# Shaping a minibinder interface on a magnesium-dependent phosphatase 1-like protein

The binder covered a surface of loops, edged by short stretches of helix and strand, on a metazoan magnesium-dependent phosphatase 1-like protein. Exposed aromatic side chains lay there among acidic and basic ones. All structures and binding effects described here were computed, and none was measured.

Target sequence: MASANILMENESQHILPKILPKLVIFDLDYTLWPFWADTLYDLNYKSDGKGGIIGSRSSDKKKLYKDTRELLEILSKAKIPIAAASRTDDPPMAKNLLKLFDIDKYFSYKEIYPGCKVDHFKQFHKYSQFPYKEMLFFDDEERNIQDVSLLGVTCVHVDRGITKREFLDGLNLFSRKENKK

Starting minibinder, 63 residues: MSPFISDEEAEKIAEELEKEVEEIKNPEEALEIIEKMLNEYVEHHELSKKFNKLLREYKKEFQ

Modelled complex:
Amino acid sequence: MASANILMENESQHILPKILPKLVIFDLDYTLWPFWADTLYDLNYKSDGKGGIIGSRSSDKKKLYKDTRELLEILSKAKIPIAAASRTDDPPMAKNLLKLFDIDKYFSYKEIYPGCKVDHFKQFHKYSQFPYKEMLFFDDEERNIQDVSLLGVTCVHVDRGITKREFLDGLNLFSRKENKK
Amino acid sequence: MSPFISDEEAEKIAEELEKEVEEIKNPEEALEIIEKMLNEYVEHHELSKKFNKLLREYKKEFQ
Repeated sequence: MASANILMENESQHILPKILPKLVIFDLDYTLWPFWADTLYDLNYKSDGKGGIIGSRSSDKKKLYKDTRELLEILSKAKIPIAAASRTDDPPMAKNLLKLFDIDKYFSYKEIYPGCKVDHFKQFHKYSQFPYKEMLFFDDEERNIQDVSLLGVTCVHVDRGITKREFLDGLNLFSRKENKK
Repeated sequence: MSPFISDEEAEKIAEELEKEVEEIKNPEEALEIIEKMLNEYVEHHELSKKFNKLLREYKKEFQ
């Protein structure tokens, strides 16, 4: 435990709080990557060898936000399960993007389909058996934050995609809420 | 420190792009121009969203 925290601190220069969520959930569009999956029509996207993807036109490039991979790796090394919650109108493309960016391996749970995210979280609760109060959620859309917070999930609104600062602030917020009891 | 593009400047940039692509008859050429602008401004949240909205609308036209 301490050695793992020190290793992550050396890479990120931050110390994780002592009280951690049992599940961390991310929105996809404009949270992990700066676009909407349902705007992609090209069925021939492939890895560009630099952590991004490229379509049939050489100008058709997509990439993750710069901190996305590091945050997923921090959670993975801390052995905290990760989930994806997306309302996209193109679930097959969203699932394909997770594989193309080589981040699918980090996710223990995925709920990707249209509709209110309360339904997505009911599935997370059902399959993980974790209480909602043990969950931490990052999303760029306020309506999702409002709906999901009513379940007792700790929610963080991200303004311009997930950053290391917002991620660590969210972990600290979770820790403070649990400590108040 | 570089100043951020204001909302008014972002709106003008997006409007200029919309006007430019309206004059282009070849759909692949229009998409390429929008994509290049998106790549240049990917770090600018408001412009990136405006260009992605334009891309979405343009792609619907060719579905």

Initially, binder helix 2 faced the target's Arg57 to Asp60 segment, while helix 3 crossed the target's Tyr30, Trp36 and Thr39. Each design was made from, and compared with, the best so far, called the baseline. All mutations were in the binder.

## The paired helices

The first design changed Glu32 to Asp and Ser48 to Ala, and predicted binding was weaker. Position 32 lost its faint contact with target Ser59, while position 48 moved from the fringe of target Tyr30 and Pro34 to lie against Thr39. The binder had settled differently, so the loss could not be traced to either side chain. The starting design remained the baseline.

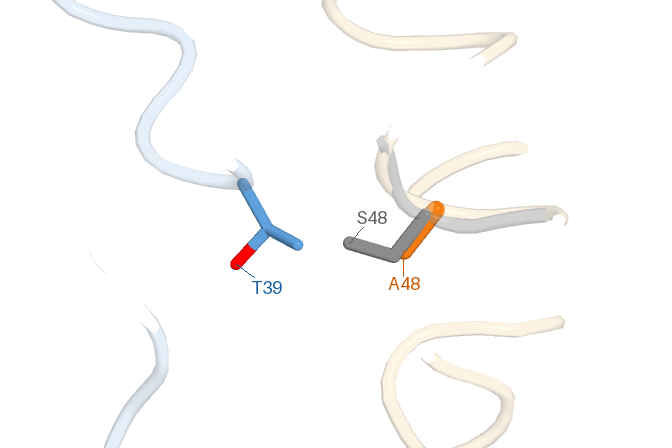
Ser48 to Ala beside target Thr39, with the old binder overlaid on the new pose; in close-ups, old side chains are gray, new ones orange and target residues blue. The close-ups each come from a single predicted structure, whose polar contacts are dashed; the text counts only contacts that most of the models share.

Glu35 to Ser with Asn52 to Asp gave a better predicted binder. Glu35 had formed a salt bridge with target Arg57 but sat near the like-charged Asp60. Serine instead hydrogen-bonded to Asp60 and touched target Tyr41, plausibly relieving repulsion. On helix 3, Asp52 kept the hydrogen bond to target Tyr30 and exchanged one to the Pro34 backbone for bonds to Thr39 and the Trp36 backbone. Binder Asn39 also left target Ser59 for Asp60, Lys61 and Lys62. Both mutations entered the baseline.

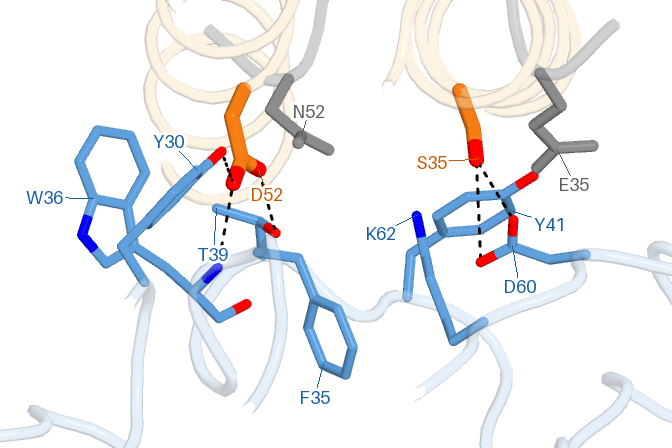
Asn52 to Asp and Glu35 to Ser among target Tyr30, Trp36, Thr39, Tyr41 and Asp60.

Returning Asp52 to Asn while changing Arg56 to Leu made predicted binding much weaker, and no reliable arrangement of the complex emerged. Arg56 had rested against target Trp36 and Thr39 and paired with Asp38, a salt bridge that leucine cannot make. Asparagine also removed the charge from the hydrogen-bond network at position 52. Either loss could have mattered, and the pair was discarded.

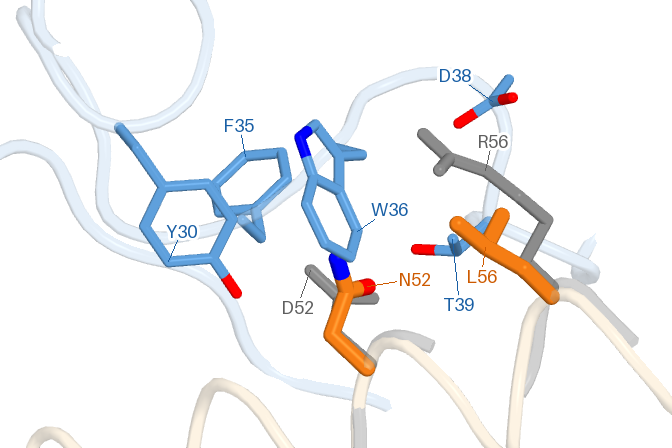
Asp52 to Asn and Arg56 to Leu, overlaid on the baseline pose near target Tyr30, Trp36, Asp38 and Thr39.

The next design combined Glu28 to Gln, Leu31 to Phe, Glu32 to Val and Lys53 to Met, and was predicted to bind far worse. Neutral Gln28 lay against target Tyr41, having given up the salt bridge with Arg57. Phe31 and Met53 retained the old contacts with target Tyr41 and Trp36, and position 32 stayed peripheral. The missing salt bridge was the clearest suspect, though it was not isolated. None of the four was kept.

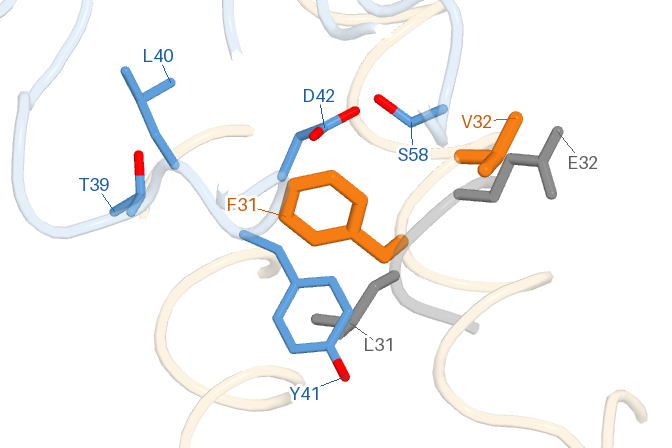
Leu31 to Phe and Glu32 to Val near target Leu40, Tyr41 and Ser58.

## From the Tyr30 edge to the Tyr41 flank

With His45 to Gln and Ser48 to Ala, the modelled interface improved. Histidine had leaned on target Arg160, whereas glutamine lay against Tyr30 and Asp159 and hydrogen-bonded to the Asp159 backbone. Ala48 met target Tyr30 more closely than serine had and formed a backbone hydrogen bond to it. This snugger fit apparently outweighed the loss of binder Asn39's bond to target Asp60, and both mutations were carried forward.

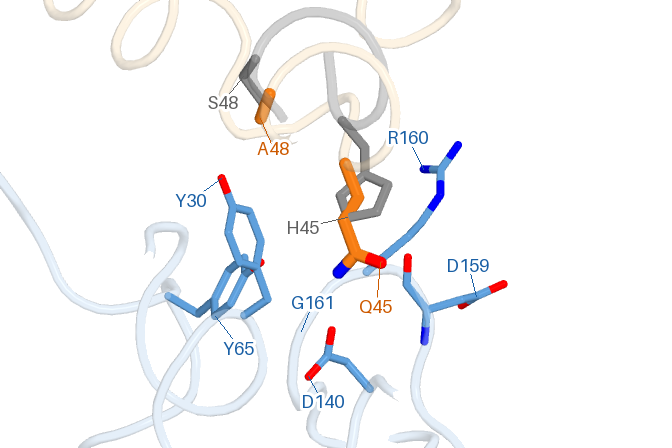
His45 to Gln and Ser48 to Ala beside target Tyr30, Asp159 and Arg160.

Glu28 to Leu and Asn39 to Leu produced a much poorer predicted binder, with no dependable placement on the target. Leucine side chains could reproduce neither Glu28's salt bridge to target Arg57 nor Asn39's hydrogen bonds to Lys62 and the Lys61 backbone. This charged patch probably needed polar partners, and the baseline stood.

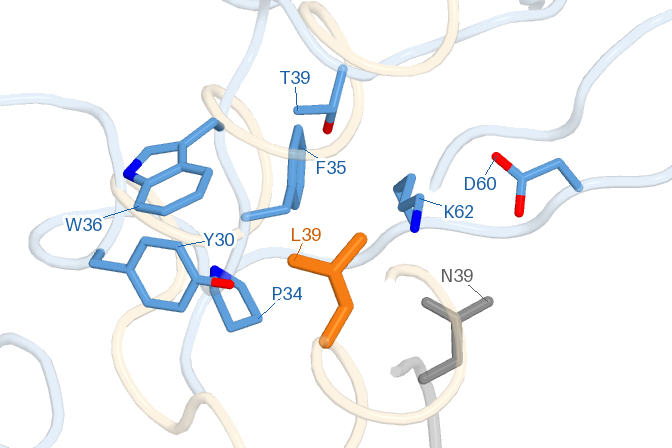
Asn39 to Leu, overlaid on the baseline pose near target Asp60 and Lys62.

After Leu31 to Trp and Lys59 to Gln, predicted binding was essentially unchanged. Tryptophan extended beyond target Tyr41 to Leu40 and Asp60 and hydrogen-bonded to the Thr39 backbone. Gln59 preserved lysine's bonds to the backbone of target Asp38 and Leu40, but it lost contact with Tyr41, as did binder Ser35 and Leu55. Gains and losses may have cancelled, and neither mutation was adopted.

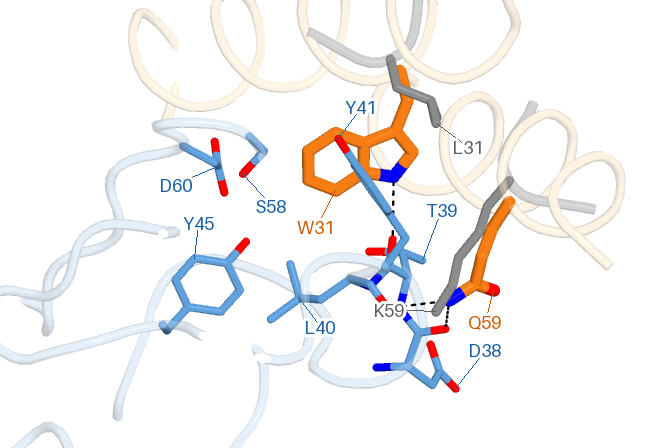
Lys59 to Gln and Leu31 to Trp around target Asp38, Thr39, Leu40 and Tyr41.

The modelled interaction became weaker with Leu31 to Ala, Glu32 to Asp, Ser35 to Asp and Phe62 to Leu. Ala31 still touched target Tyr41, Leu62 reached it, and Asp32 hydrogen-bonded to it. Asp35 gained a salt bridge with target Lys62 but replaced serine's hydrogen bond to Asp60 with a like-charge encounter. That repulsion was a plausible cost, and the set was dropped.

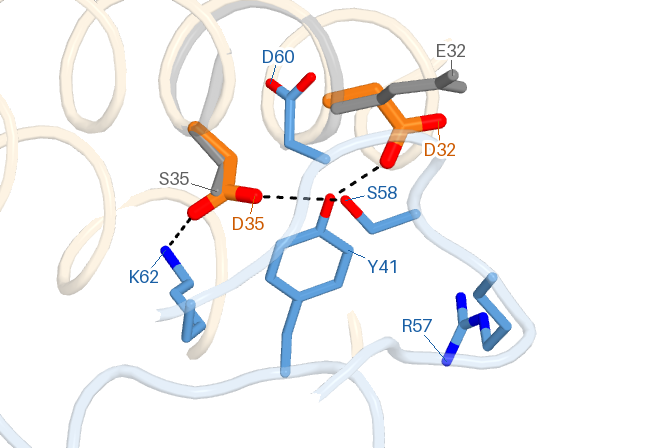
Ser35 to Asp and Glu32 to Asp near target Tyr41, Asp60 and Lys62.

## The helix 3 face and its neighbours

A design carrying Glu32 to Val, Leu38 to Phe, Lys49 to Asn and Lys53 to Gly was predicted to bind far worse, and its position on the target was uncertain. Lys49 had stretched across target Tyr30 and Trp36 and paired with Asp140, a role for which asparagine lacks both length and charge. Glycine removed the side chain touching target Trp36 and may have loosened the helix. Positions 32 and 38 had been marginal contacts. The causes could not be separated, and nothing was retained.

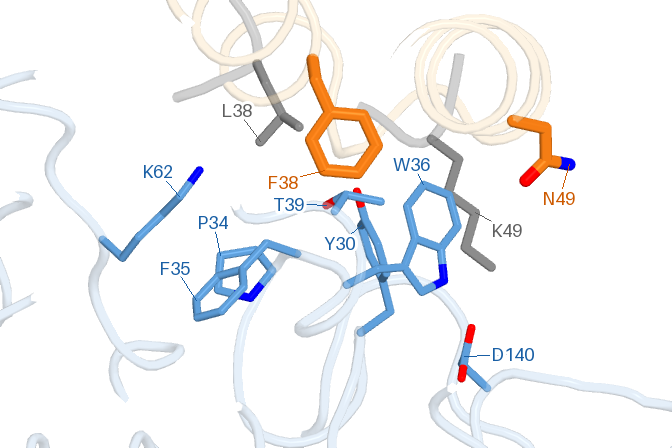
Leu38 to Phe and Lys49 to Asn near target Tyr30, Pro34, Trp36 and Asp140.

Glu28 to Phe, Leu38 to Met, Glu43 to Asn and Lys59 to Glu made the modelled interface deteriorate sharply, leaving no trustworthy complex. Phenylalanine could not form the salt bridge with target Arg57. Glutamate could not donate hydrogen bonds to the backbone of target Asp38 and Leu40, as lysine and glutamine had. These seemed likelier causes than the peripheral mutations at 38 and 43. The baseline was unchanged.

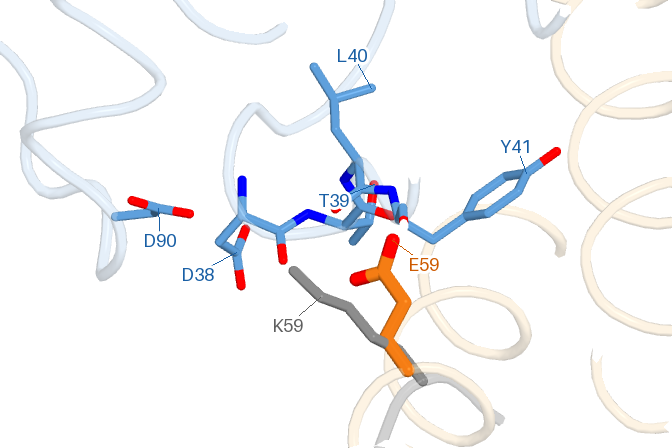
Lys59 to Glu, overlaid on the baseline pose beside target Asp38, Thr39, Leu40 and Tyr41.

Predicted binding was much weaker for Leu55 to Gln with Lys59 to Trp. Both new residues still touched target Tyr41, but both lost Thr39, and the hydrogen bonds from position 59 to the target backbone disappeared. Aromatic bulk apparently could not replace those bonds, although making position 55 polar may also have contributed. Both were set aside.

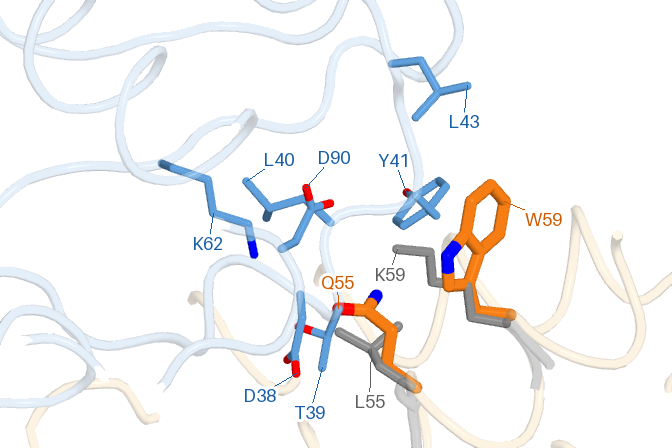
Lys59 to Trp and Leu55 to Gln near target Asp38, Thr39, Leu40 and Tyr41.

Changing Gln45 to Lys and Arg56 to Lys yielded a far poorer predicted binder, without a credible binding geometry. Lysine at 45 replaced the amide that had bonded to the target Asp159 backbone and introduced positive charge near Arg160. At 56 it kept the charge but lacked arginine's flat guanidinium group, which may have suited target Trp36 and Asp38. Neither was kept.

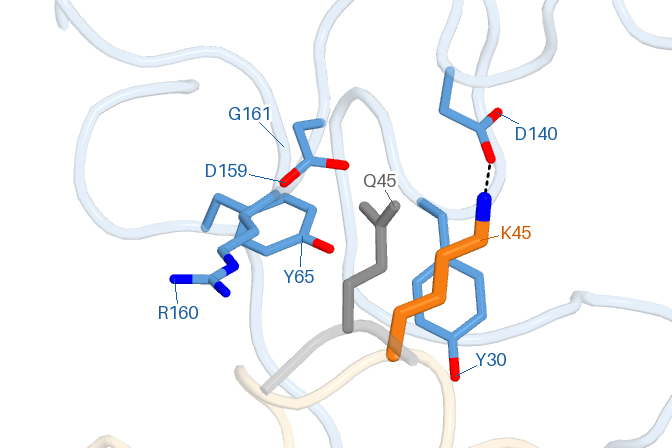
Gln45 to Lys among target Tyr30, Asp159 and Arg160.

Ala48 to Val together with Arg56 to Asn was predicted to bind much worse, and the binder could not be placed reliably. Branched valine may have crowded target Tyr30, while asparagine was too short and uncharged to mimic arginine's pairing with Asp38. The baseline stayed. Leucine, lysine and asparagine at 56 had now each accompanied a large loss, though always alongside another mutation.

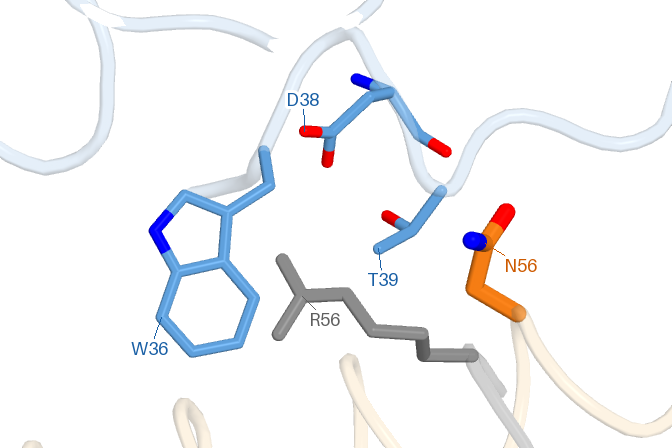
Arg56 to Asn beside target Trp36, Asp38 and Thr39.

## Helix 2 between Tyr41 and Lys62

Met1 to Ser, Leu31 to Ala, Glu32 to Asp and Lys53 to Glu made the modelled interaction stronger. Where Glu32 had only grazed the surface, Asp32 hydrogen-bonded to target Tyr41 and formed a salt bridge with Arg57. Ala31 and Glu53 maintained contact with target Tyr41 and Trp36, and position 1 remained outside the interface. Binder Phe62 reached target Tyr41, and binder Asn39 regained its bond to Asp60. All four mutations joined the baseline. Ala31 and Asp32 had also appeared in the weaker design containing Asp35 and Leu62, which shifted suspicion toward the latter pair.

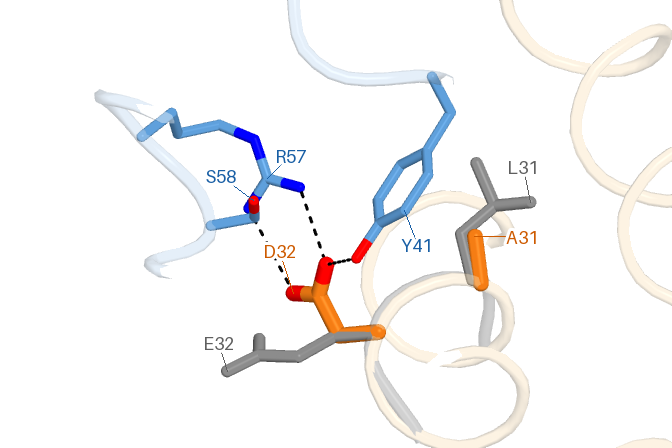
Glu32 to Asp and Leu31 to Ala near target Tyr41, Arg57 and Ser58.

With Asn39 to Gly and Phe62 to His, predicted binding was weaker. Glycine lost the hydrogen bonds to target Asp60, Lys62 and the Lys61 backbone, and histidine only brushed Tyr41. Binder Asp32, Ser35 and Leu55 also lost their hold on that tyrosine, suggesting a wider loosening. Neither mutation was carried forward.

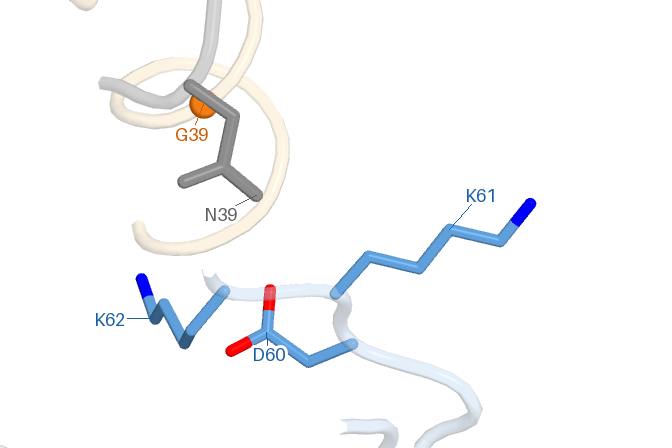
Asn39 to Gly opposite target Asp60, Lys61 and Lys62.

## The interface as a whole

The best design carried Ser1, Ala31, Asp32, Ser35, Gln45, Ala48, Asp52 and Glu53. It was a far better predicted binder than the starting design, and its interface was modelled with confidence.

Final sequence: SSPFISDEEAEKIAEELEKEVEEIKNPEEAADIISKMLNEYVEHQELAKKFDELLREYKKEFQ

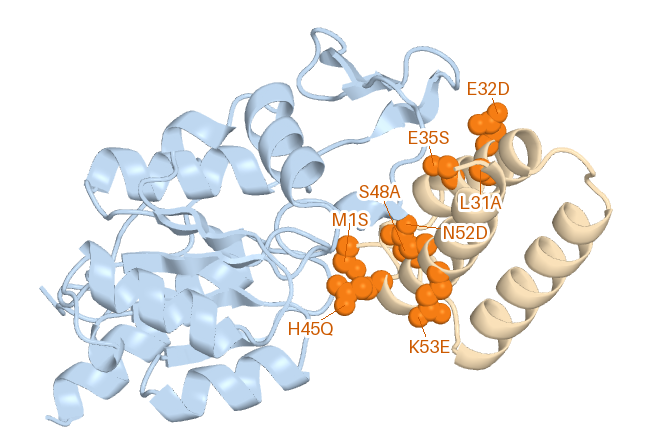
The final complex, with the target pale blue, the binder pale orange and side chains that differ from the start as orange spheres.

Because mutations always came in groups, the preferences at individual positions were inferences. On binder helix 2, the predictions favored acidic residues at 28 and 32 facing target Arg57, with small, neutral Ser35 and polar Asn39 bonding to Asp60 and Lys62. Alanine sufficed at 31, and tryptophan brought no evident gain.

On helix 3, they favored Gln45 and compact Ala48 beside target Tyr30, Lys49 reaching Asp140, Asp52 bonding to Tyr30, Trp36 and Thr39, and Arg56 spanning Trp36 and Asp38. Hydrophobic Leu55 and Phe62 lay against target Tyr41. Position 59 suited a flexible hydrogen-bond donor, lysine or glutamine, directed at the backbone of target Asp38 and Leu40.

The predictions argued against replacing Arg56, removing the charge at 28 or 49, placing an acid at 35 or 59, enlarging Ala48, and exchanging the polar anchors at 39 and 59 for glycine or hydrophobic bulk.